Researcher: The target is a Rap1a immunity protein domain-containing protein from Rhodomicrobium.

Target sequence: MSRAVRRWIAAVLAIFWLAMTGAVQADDGYTAADMLADCKPILRLAKPGSNPDELELEDTFATGNCWGAFLTVQQLLITRLETDRDPLLQVCVPEGVSLLHLIQIFDRFARLNPARQTEPFTTVAMAALRSGFPCSGK

Starting minibinder sequence: SREARKLLIELQMITVMLIVILLKEDGESPRDLAAKLDFMYRQTTANANDEEREIADEIREEARRIIRQ

Co-folded model of the target and the binder:
Amino acid sequence: MSRAVRRWIAAVLAIFWLAMTGAVQADDGYTAADMLADCKPILRLAKPGSNPDELELEDTFATGNCWGAFLTVQQLLITRLETDRDPLLQVCVPEGVSLLHLIQIFDRFARLNPARQTEPFTTVAMAALRSGFPCSGK
Amino acid sequence: SREARKLLIELQMITVMLIVILLKEDGESPRDLAAKLDFMYRQTTANANDEEREIADEIREEARRIIRQ
Repeated sequence: MSRAVRRWIAAVLAIFWLAMTGAVQADDGYTAADMLADCKPILRLAKPGSNPDELELEDTFATGNCWGAFLTVQQLLITRLETDRDPLLQVCVPEGVSLLHLIQIFDRFARLNPARQTEPFTTVAMAALRSGFPCSGK
Repeated sequence: SREARKLLIELQMITVMLIVILLKEDGESPRDLAAKLDFMYRQTTANANDEEREIADEIREEARRIIRQ
């Protein structure tokens, strides 16, 4: 292989390596596994017969992130159903379903589907809620 | 995802090793090759966790062996 060709190949590989360095920095997505870890303290407090309204949640980032994420998801699903004729994402959450129930459905779904725990949180959460609350009969 | 990130770092370090091989064949000195390897390794592993760093370290050591040949 000529010296000129070898130098060109090395330069192309260096450019390729630089491009990959940028992709690695940008690939810090928040996964279902990350949310499972953040939700763990809430799930450990949720014993059978526990009153969801009386849970004493820790004032930590993890607890706030988990509770806040599912609160946001719940509000978006309710709002979309009221303003849209068709259910968004094929999820139909009944009245009276607590945030704790949503978190538990997510936890169960993710544990039953461990290969999906590396997917983005929002993708897995919607799949879990669709599985738990399908819009059958509509 | 975690698994995709590990594969990407492995590919990055394999690319670094190929660059070192090509430059060694071009006659670059072992000192210059080691400096370039270390620079590219540091950039590749800047935000690496322990598992990713272990993968990168294994390939860096293979590249070091090639430099010394």

Modeller: The structures and binding effects are all predictions, not measurements, and may be mistaken.

Researcher: What does Q12Y do in the binder's first helix?

Modeller: Computed binding goes down, so the starting design stays. Tyrosine replaces a flexible amide with a bulky ring, but neither binder can be placed reliably on the target, so contacts offer no explanation.

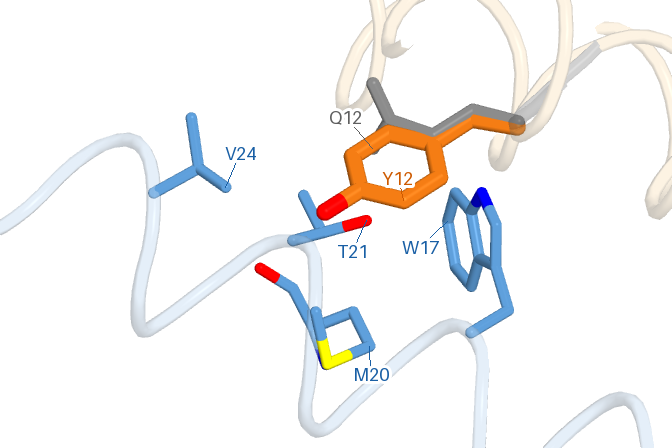
Q12Y near target Trp17, Met20, Thr21 and Val24, with the old binder laid onto the new pose, the old side chain gray, the new one orange and target residues blue. Here and below, any dashes link polar atoms that lie close in one sampled model; a bond that most other predictions lack is treated as absent in the text.

Researcher: And I9V, in the same helix?

Modeller: The prediction hardly moves, and Ile9 stays. The side chain is a carbon smaller, and the binder's position remains uncertain.

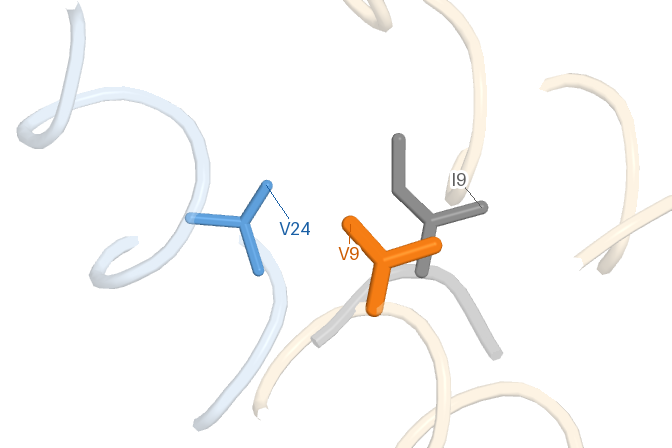
I9V beside target Val24.

Researcher: What about D38V, in the second helix?

Modeller: A large predicted gain makes this the best design so far. The binder now has a well-defined pose, with its Val38 against target Phe61 and Asn65. Burying aspartate's charge beside an aromatic ring is probably costly, whereas valine offers a compact nonpolar surface.

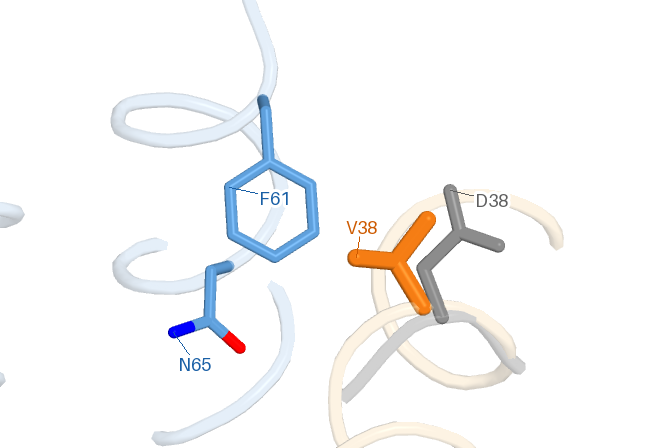
D38V with target Phe61 and Asn65, the old binder overlaid on the new pose.

Researcher: With Val38 carried forward, how does E28F fare in the loop between those helices?

Modeller: Computed binding falls sharply, and Glu28 stays. Neither side chain holds a steady contact with the target here. Elsewhere, binder Phe39 leaves target Trp17, Met35 and Phe121 and meets Asn65. That lost hydrophobic packing may explain the drop, though how the loop causes it is unclear.

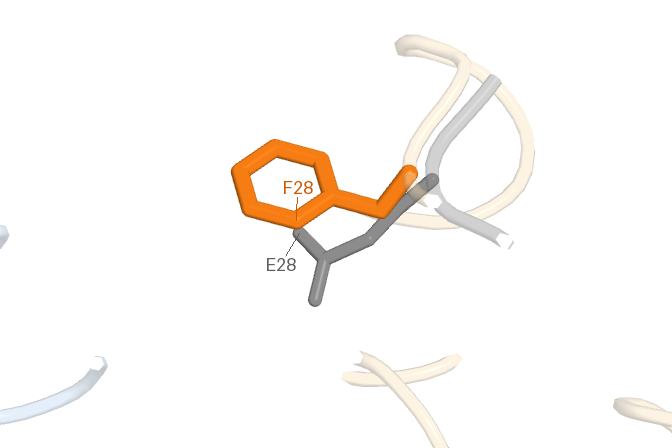
E28F, with no target residue near enough to draw.

Researcher: Suppose L8P and L22V in the first helix come with D32L in the second?

Modeller: That is a large predicted loss, and none is kept. Beforehand, binder Leu8 rests on target Met20 and Val24, and binder Leu22 on target Arg6, Ile9 and Ala10. Binder Asp32 hydrogen-bonds to target Trp67 and touches Leu71. Afterward there is no reliable pose. Proline tends to break helices, but this step cannot separate its effect from the others.

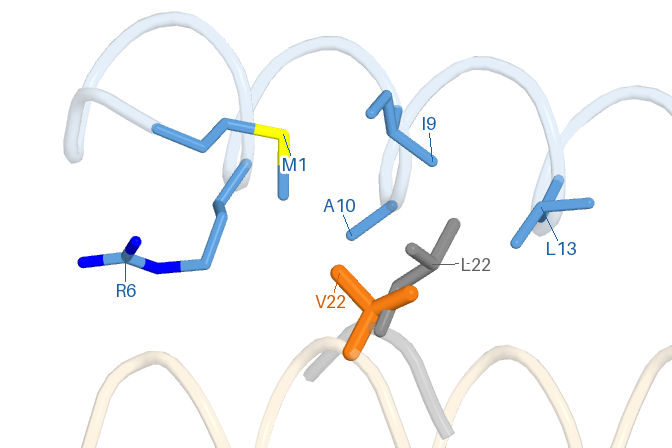
L22V among target Arg6, Ile9, Ala10 and Leu13.

Researcher: What happens with E25W and D26Q in the first helix, plus A46T in the second?

Modeller: Computed binding goes far down, so the set is dropped. Binder Asp26 forms salt bridges with target Arg3, Arg6 and Arg7. Glutamine still touches Arg6 and Arg7 and hydrogen-bonds to the Arg6 backbone, but cannot pair charges. Binder Trp25 keeps the contact with target Arg6 and adds Met1, while binder Thr46 presses on target Gly29, which alanine only grazes. Removing negative charge beside these arginines is a plausible cause, though it is not isolated.

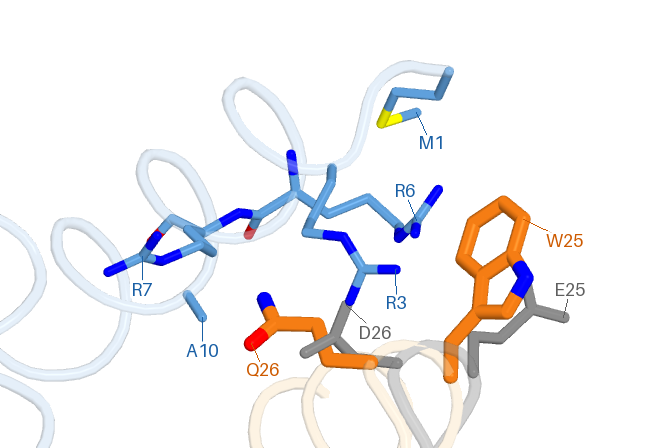
D26Q and E25W near target Met1, Arg3, Arg6 and Arg7.

Researcher: How about I19W, in the first helix?

Modeller: Predicted binding is about level, and Ile19 stays. Isoleucine lies against target Leu13 and Ala14. Tryptophan keeps both, reaches target Ala10, Thr72 and Gln75, and hydrogen-bonds to the Ala10 backbone. There seems to be room for a large ring, but extra contacts need not improve a design.

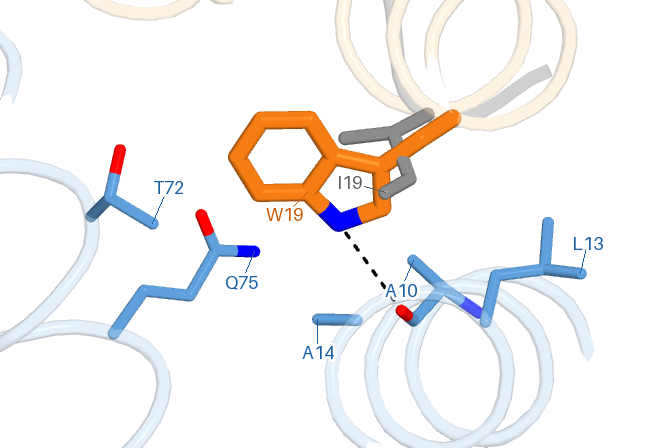
I19W with target Ala10, Leu13, Ala14, Thr72 and Gln75.

Researcher: And K36I, in the second helix?

Modeller: Computed binding rises greatly, and Ile36 joins Val38 in the best design so far. Both lysine and isoleucine touch target Leu71, while lysine's hydrogen bond to target Gln75 disappears. Binder Leu23 also shifts from target Ala10 to Leu76. An uncharged, nonpolar neighbor probably suits Leu71 well enough to outweigh the lost bond.

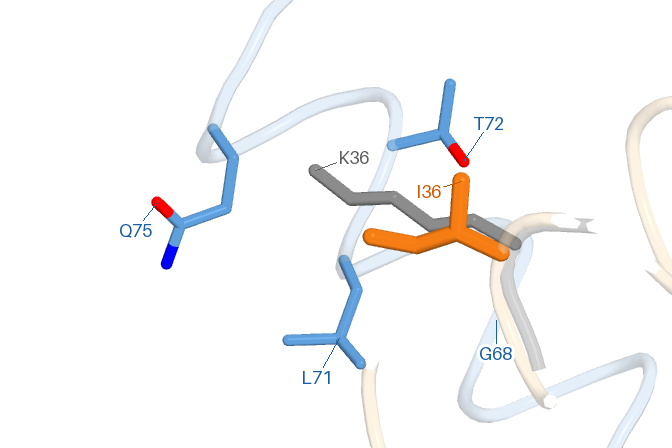
K36I beside target Gly68, Leu71, Thr72 and Gln75.

Researcher: What does D26E do in the first helix?

Modeller: It makes little predicted difference, so Asp26 remains. Glutamate touches target Arg3, Arg6 and Arg7 but keeps a salt bridge only to Arg7. Having a negative charge near this patch may matter more than the exact pairing.

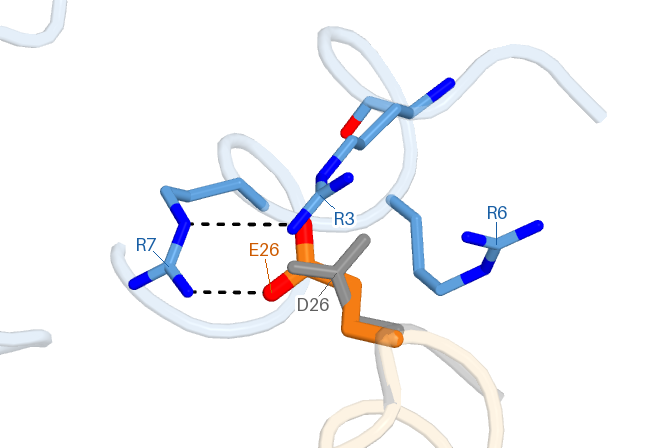
D26E facing target Arg3, Arg6 and Arg7.

Researcher: What about F39W, in the second helix?

Modeller: The predicted loss is large, and Phe39 stays. Phenylalanine sits among target Trp17, Met35, Gly68, Ala69, Thr72 and Phe121. Tryptophan keeps most of these but trades Met35 for Thr122. Binder Arg42 also loses target Tyr30, and binder Ala46 loses target Gly29. The larger ring probably fits this pocket poorly and displaces the neighboring stretch of helix.

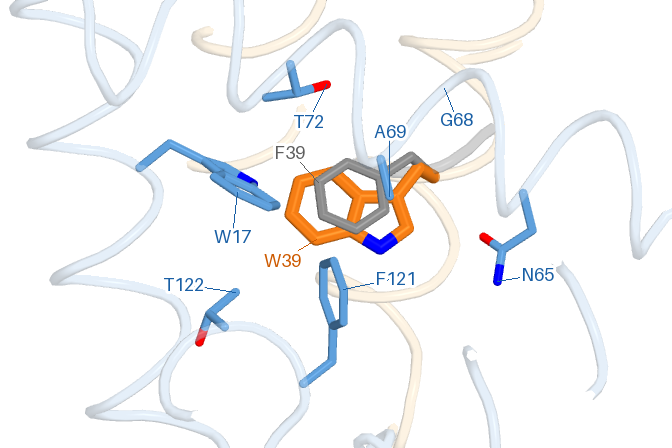
F39W among target Trp17, Gly68, Ala69, Thr72, Phe121 and Thr122.

Researcher: How do Q12H and V16A in the first helix fare with E58R in the third?

Modeller: Together they bring a predicted gain, and all enter the best design so far. Like glutamine, binder His12 touches target Trp17 and Met20 and hydrogen-bonds to Thr21. It adds hydrogen bonds to the Trp17 side chain and backbone, and packing against Thr21 and Val24. Binder Ala16 only brushes target Trp17, where valine packs against it, and binder Thr15 now meets target Trp17 and Met20. Binder position 58 has no lasting contact either way. The fit around Trp17 may improve, but this step credits no single substitution.

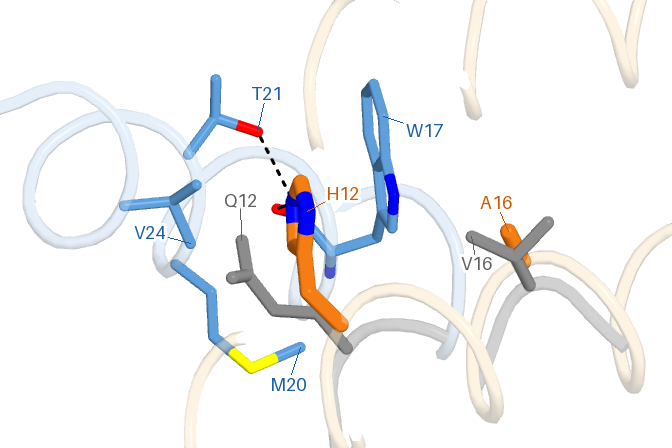
Q12H and V16A near target Trp17, Met20, Thr21 and Val24.

Researcher: Back in the binder's loop, what comes of E28Q?

Modeller: Computed binding holds steady, and Glu28 is retained. In this design glutamate forms a salt bridge with target Arg7, whereas glutamine hydrogen-bonds to target Gln75. One polar interaction may make up for the other.

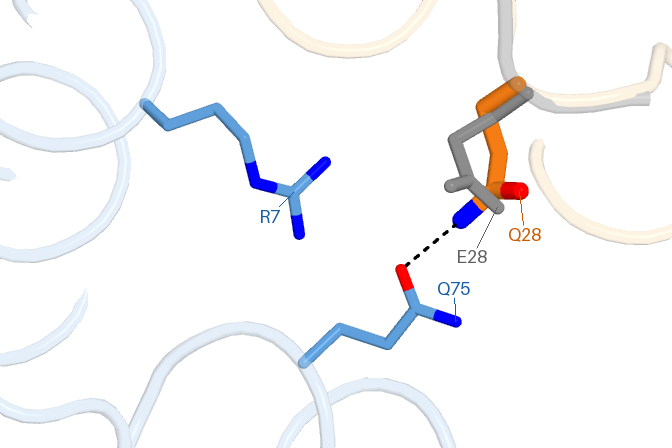
E28Q with target Arg7 and Gln75.

Researcher: And H12L and V38Q together with N47H, in the loop after the second helix?

Modeller: Computed binding goes down, and none is adopted. Binder Leu12 keeps histidine's packing but lacks its hydrogen bonds to target Trp17 and Thr21. Binder Gln38 holds target Phe61 and Gly64 but loses Asn65. Binder His47 keeps asparagine's packing and backbone hydrogen bond at target Asp28 and adds the same at Gly29. The losses at 12 or 38 may outweigh that addition, though their shares are unknown.

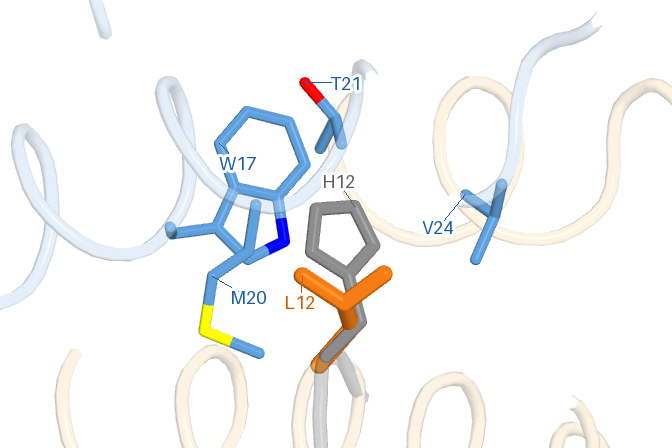
H12L beside target Trp17, Met20, Thr21 and Val24.

Researcher: What about I36L, Q43A and A46P, all in the second helix?

Modeller: They give a large predicted loss and are discarded. Binder Leu36 loses isoleucine's contact with target Leu71 and only skims Gly68 and Thr72. Binder Ala43 still touches target Trp17 and bonds to Gln25 through its own backbone, but lacks glutamine's side-chain bond to Gln25 and its contact with Tyr30. Binder Pro46 keeps target Gln25, trades Gly29 and Tyr30 for Asp28, and may distort the helix. Any of these could contribute.

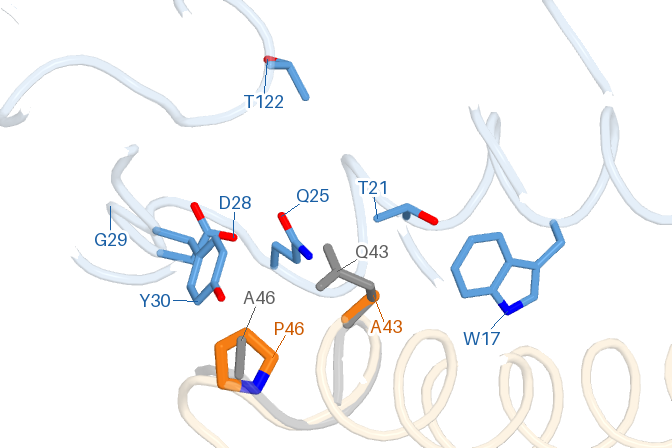
Q43A and A46P near target Trp17, Gln25, Asp28, Gly29 and Tyr30.

Researcher: How does R5Y fare, early in the first helix?

Modeller: It is a predicted loss, so Arg5 stays. Both side chains hydrogen-bond to the backbone of target Val24, and tyrosine also leans against that residue. The contacts do not account for the decline.

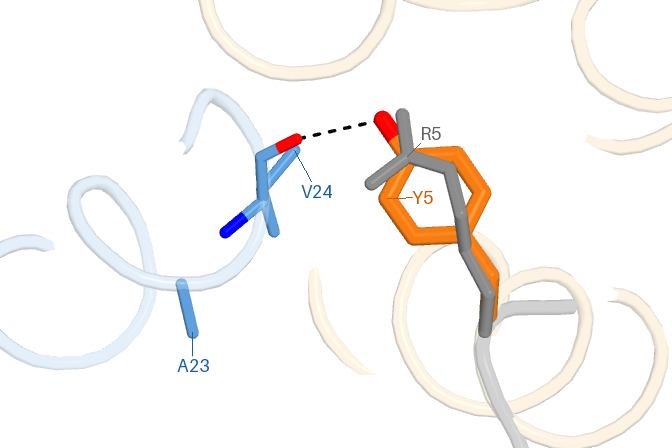
R5Y beside target Ala23 and Val24.

Researcher: And I19K, farther along that helix?

Modeller: Computed binding drops steeply, and Ile19 is kept. With lysine replacing the isoleucine that covers target Leu13 and Ala14, the binder no longer has a dependable placement. Since tryptophan is tolerated here, the likely problem is charge on a nonpolar surface rather than size.

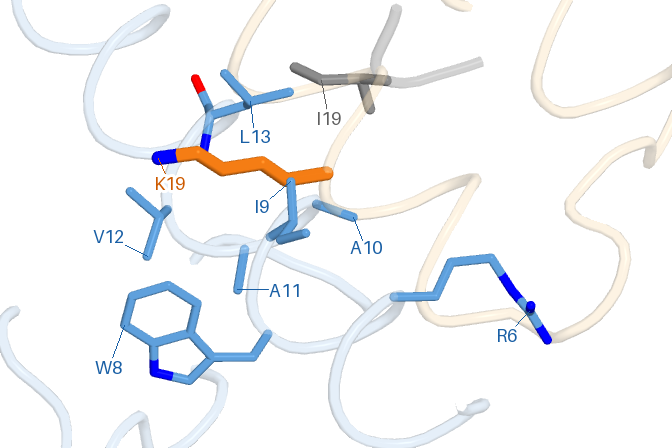
I19K near target Ile9, Ala10 and Leu13, with the variant laid onto the earlier design's pose.

Researcher: What does H12Q do, restoring the binder's original residue?

Modeller: The prediction is essentially unchanged, and His12 stays. Glutamine keeps the packing against target Trp17 and Met20 and the hydrogen bonds to Thr21 and the Trp17 backbone. Histidine's extra contacts thus seem dispensable, suggesting that the earlier gain owes more to V16A, E58R or both.

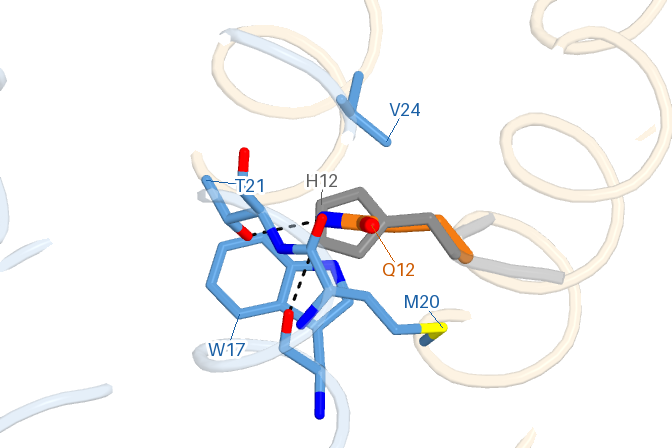
H12Q with target Trp17, Met20, Thr21 and Val24.

Researcher: What about T15K and D26N in the first helix, with D32L in the second?

Modeller: A large predicted loss follows, and the set is rejected. Beforehand, binder Thr15 nestles among target Leu13, Trp17 and Met20, binder Asp26 pairs with the target's arginines, and binder Asp32 touches target Leu71. The variant's pose is too uncertain to read. Lysine in a hydrophobic patch could be responsible, as could the removal of either acid.

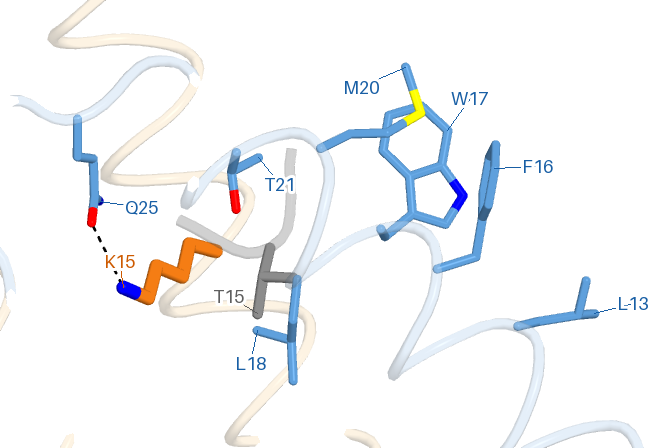
T15K among target Leu13, Phe16, Trp17 and Met20.

Researcher: Which design comes out best overall?

Modeller: The one carrying Q12H, V16A, K36I, D38V and E58R. Its computed binding is far above that of the start, and its interface is predicted with confidence.

Final sequence: SREARKLLIELHMITAMLIVILLKEDGESPRDLAAILVFMYRQTTANANDEEREIADRIREEARRIIRQ

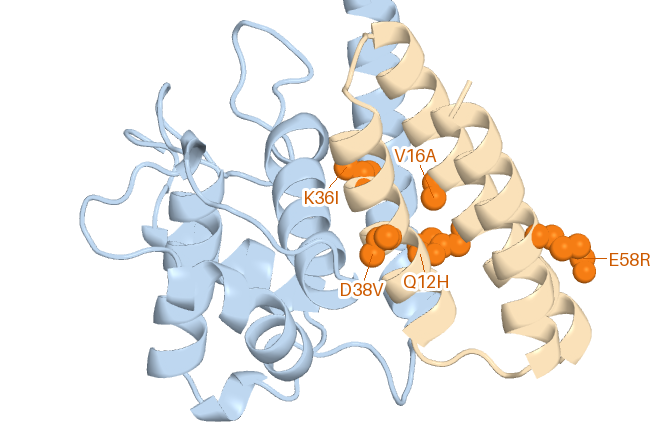
The final complex, with the target pale blue, the binder pale orange and side chains that differ from the start as orange spheres.

Researcher: So what does this target want from a binder?

Modeller: The predictions most clearly favor branched nonpolar side chains on the binder's second helix: Val38 against target Phe61, Gly64 and Asn65, and Ile36 against target Leu71. They prefer phenylalanine to tryptophan at binder position 39, in the pocket lined by target Trp17, Met35 and Phe121. On the binder's first helix, they favor a hydrophobic residue at 19, histidine or glutamine at 12 to hydrogen-bond with target Trp17 and Thr21, and either acid at 26 facing the target's arginines.

They also favor keeping binder Arg5 and, on weaker evidence from combined substitutions, Thr15, Asp32 and Gln43. They disfavor aspartate at binder position 38, lysine at 19 or 36, phenylalanine in place of a polar residue at 28, and probably proline within the contacting helices.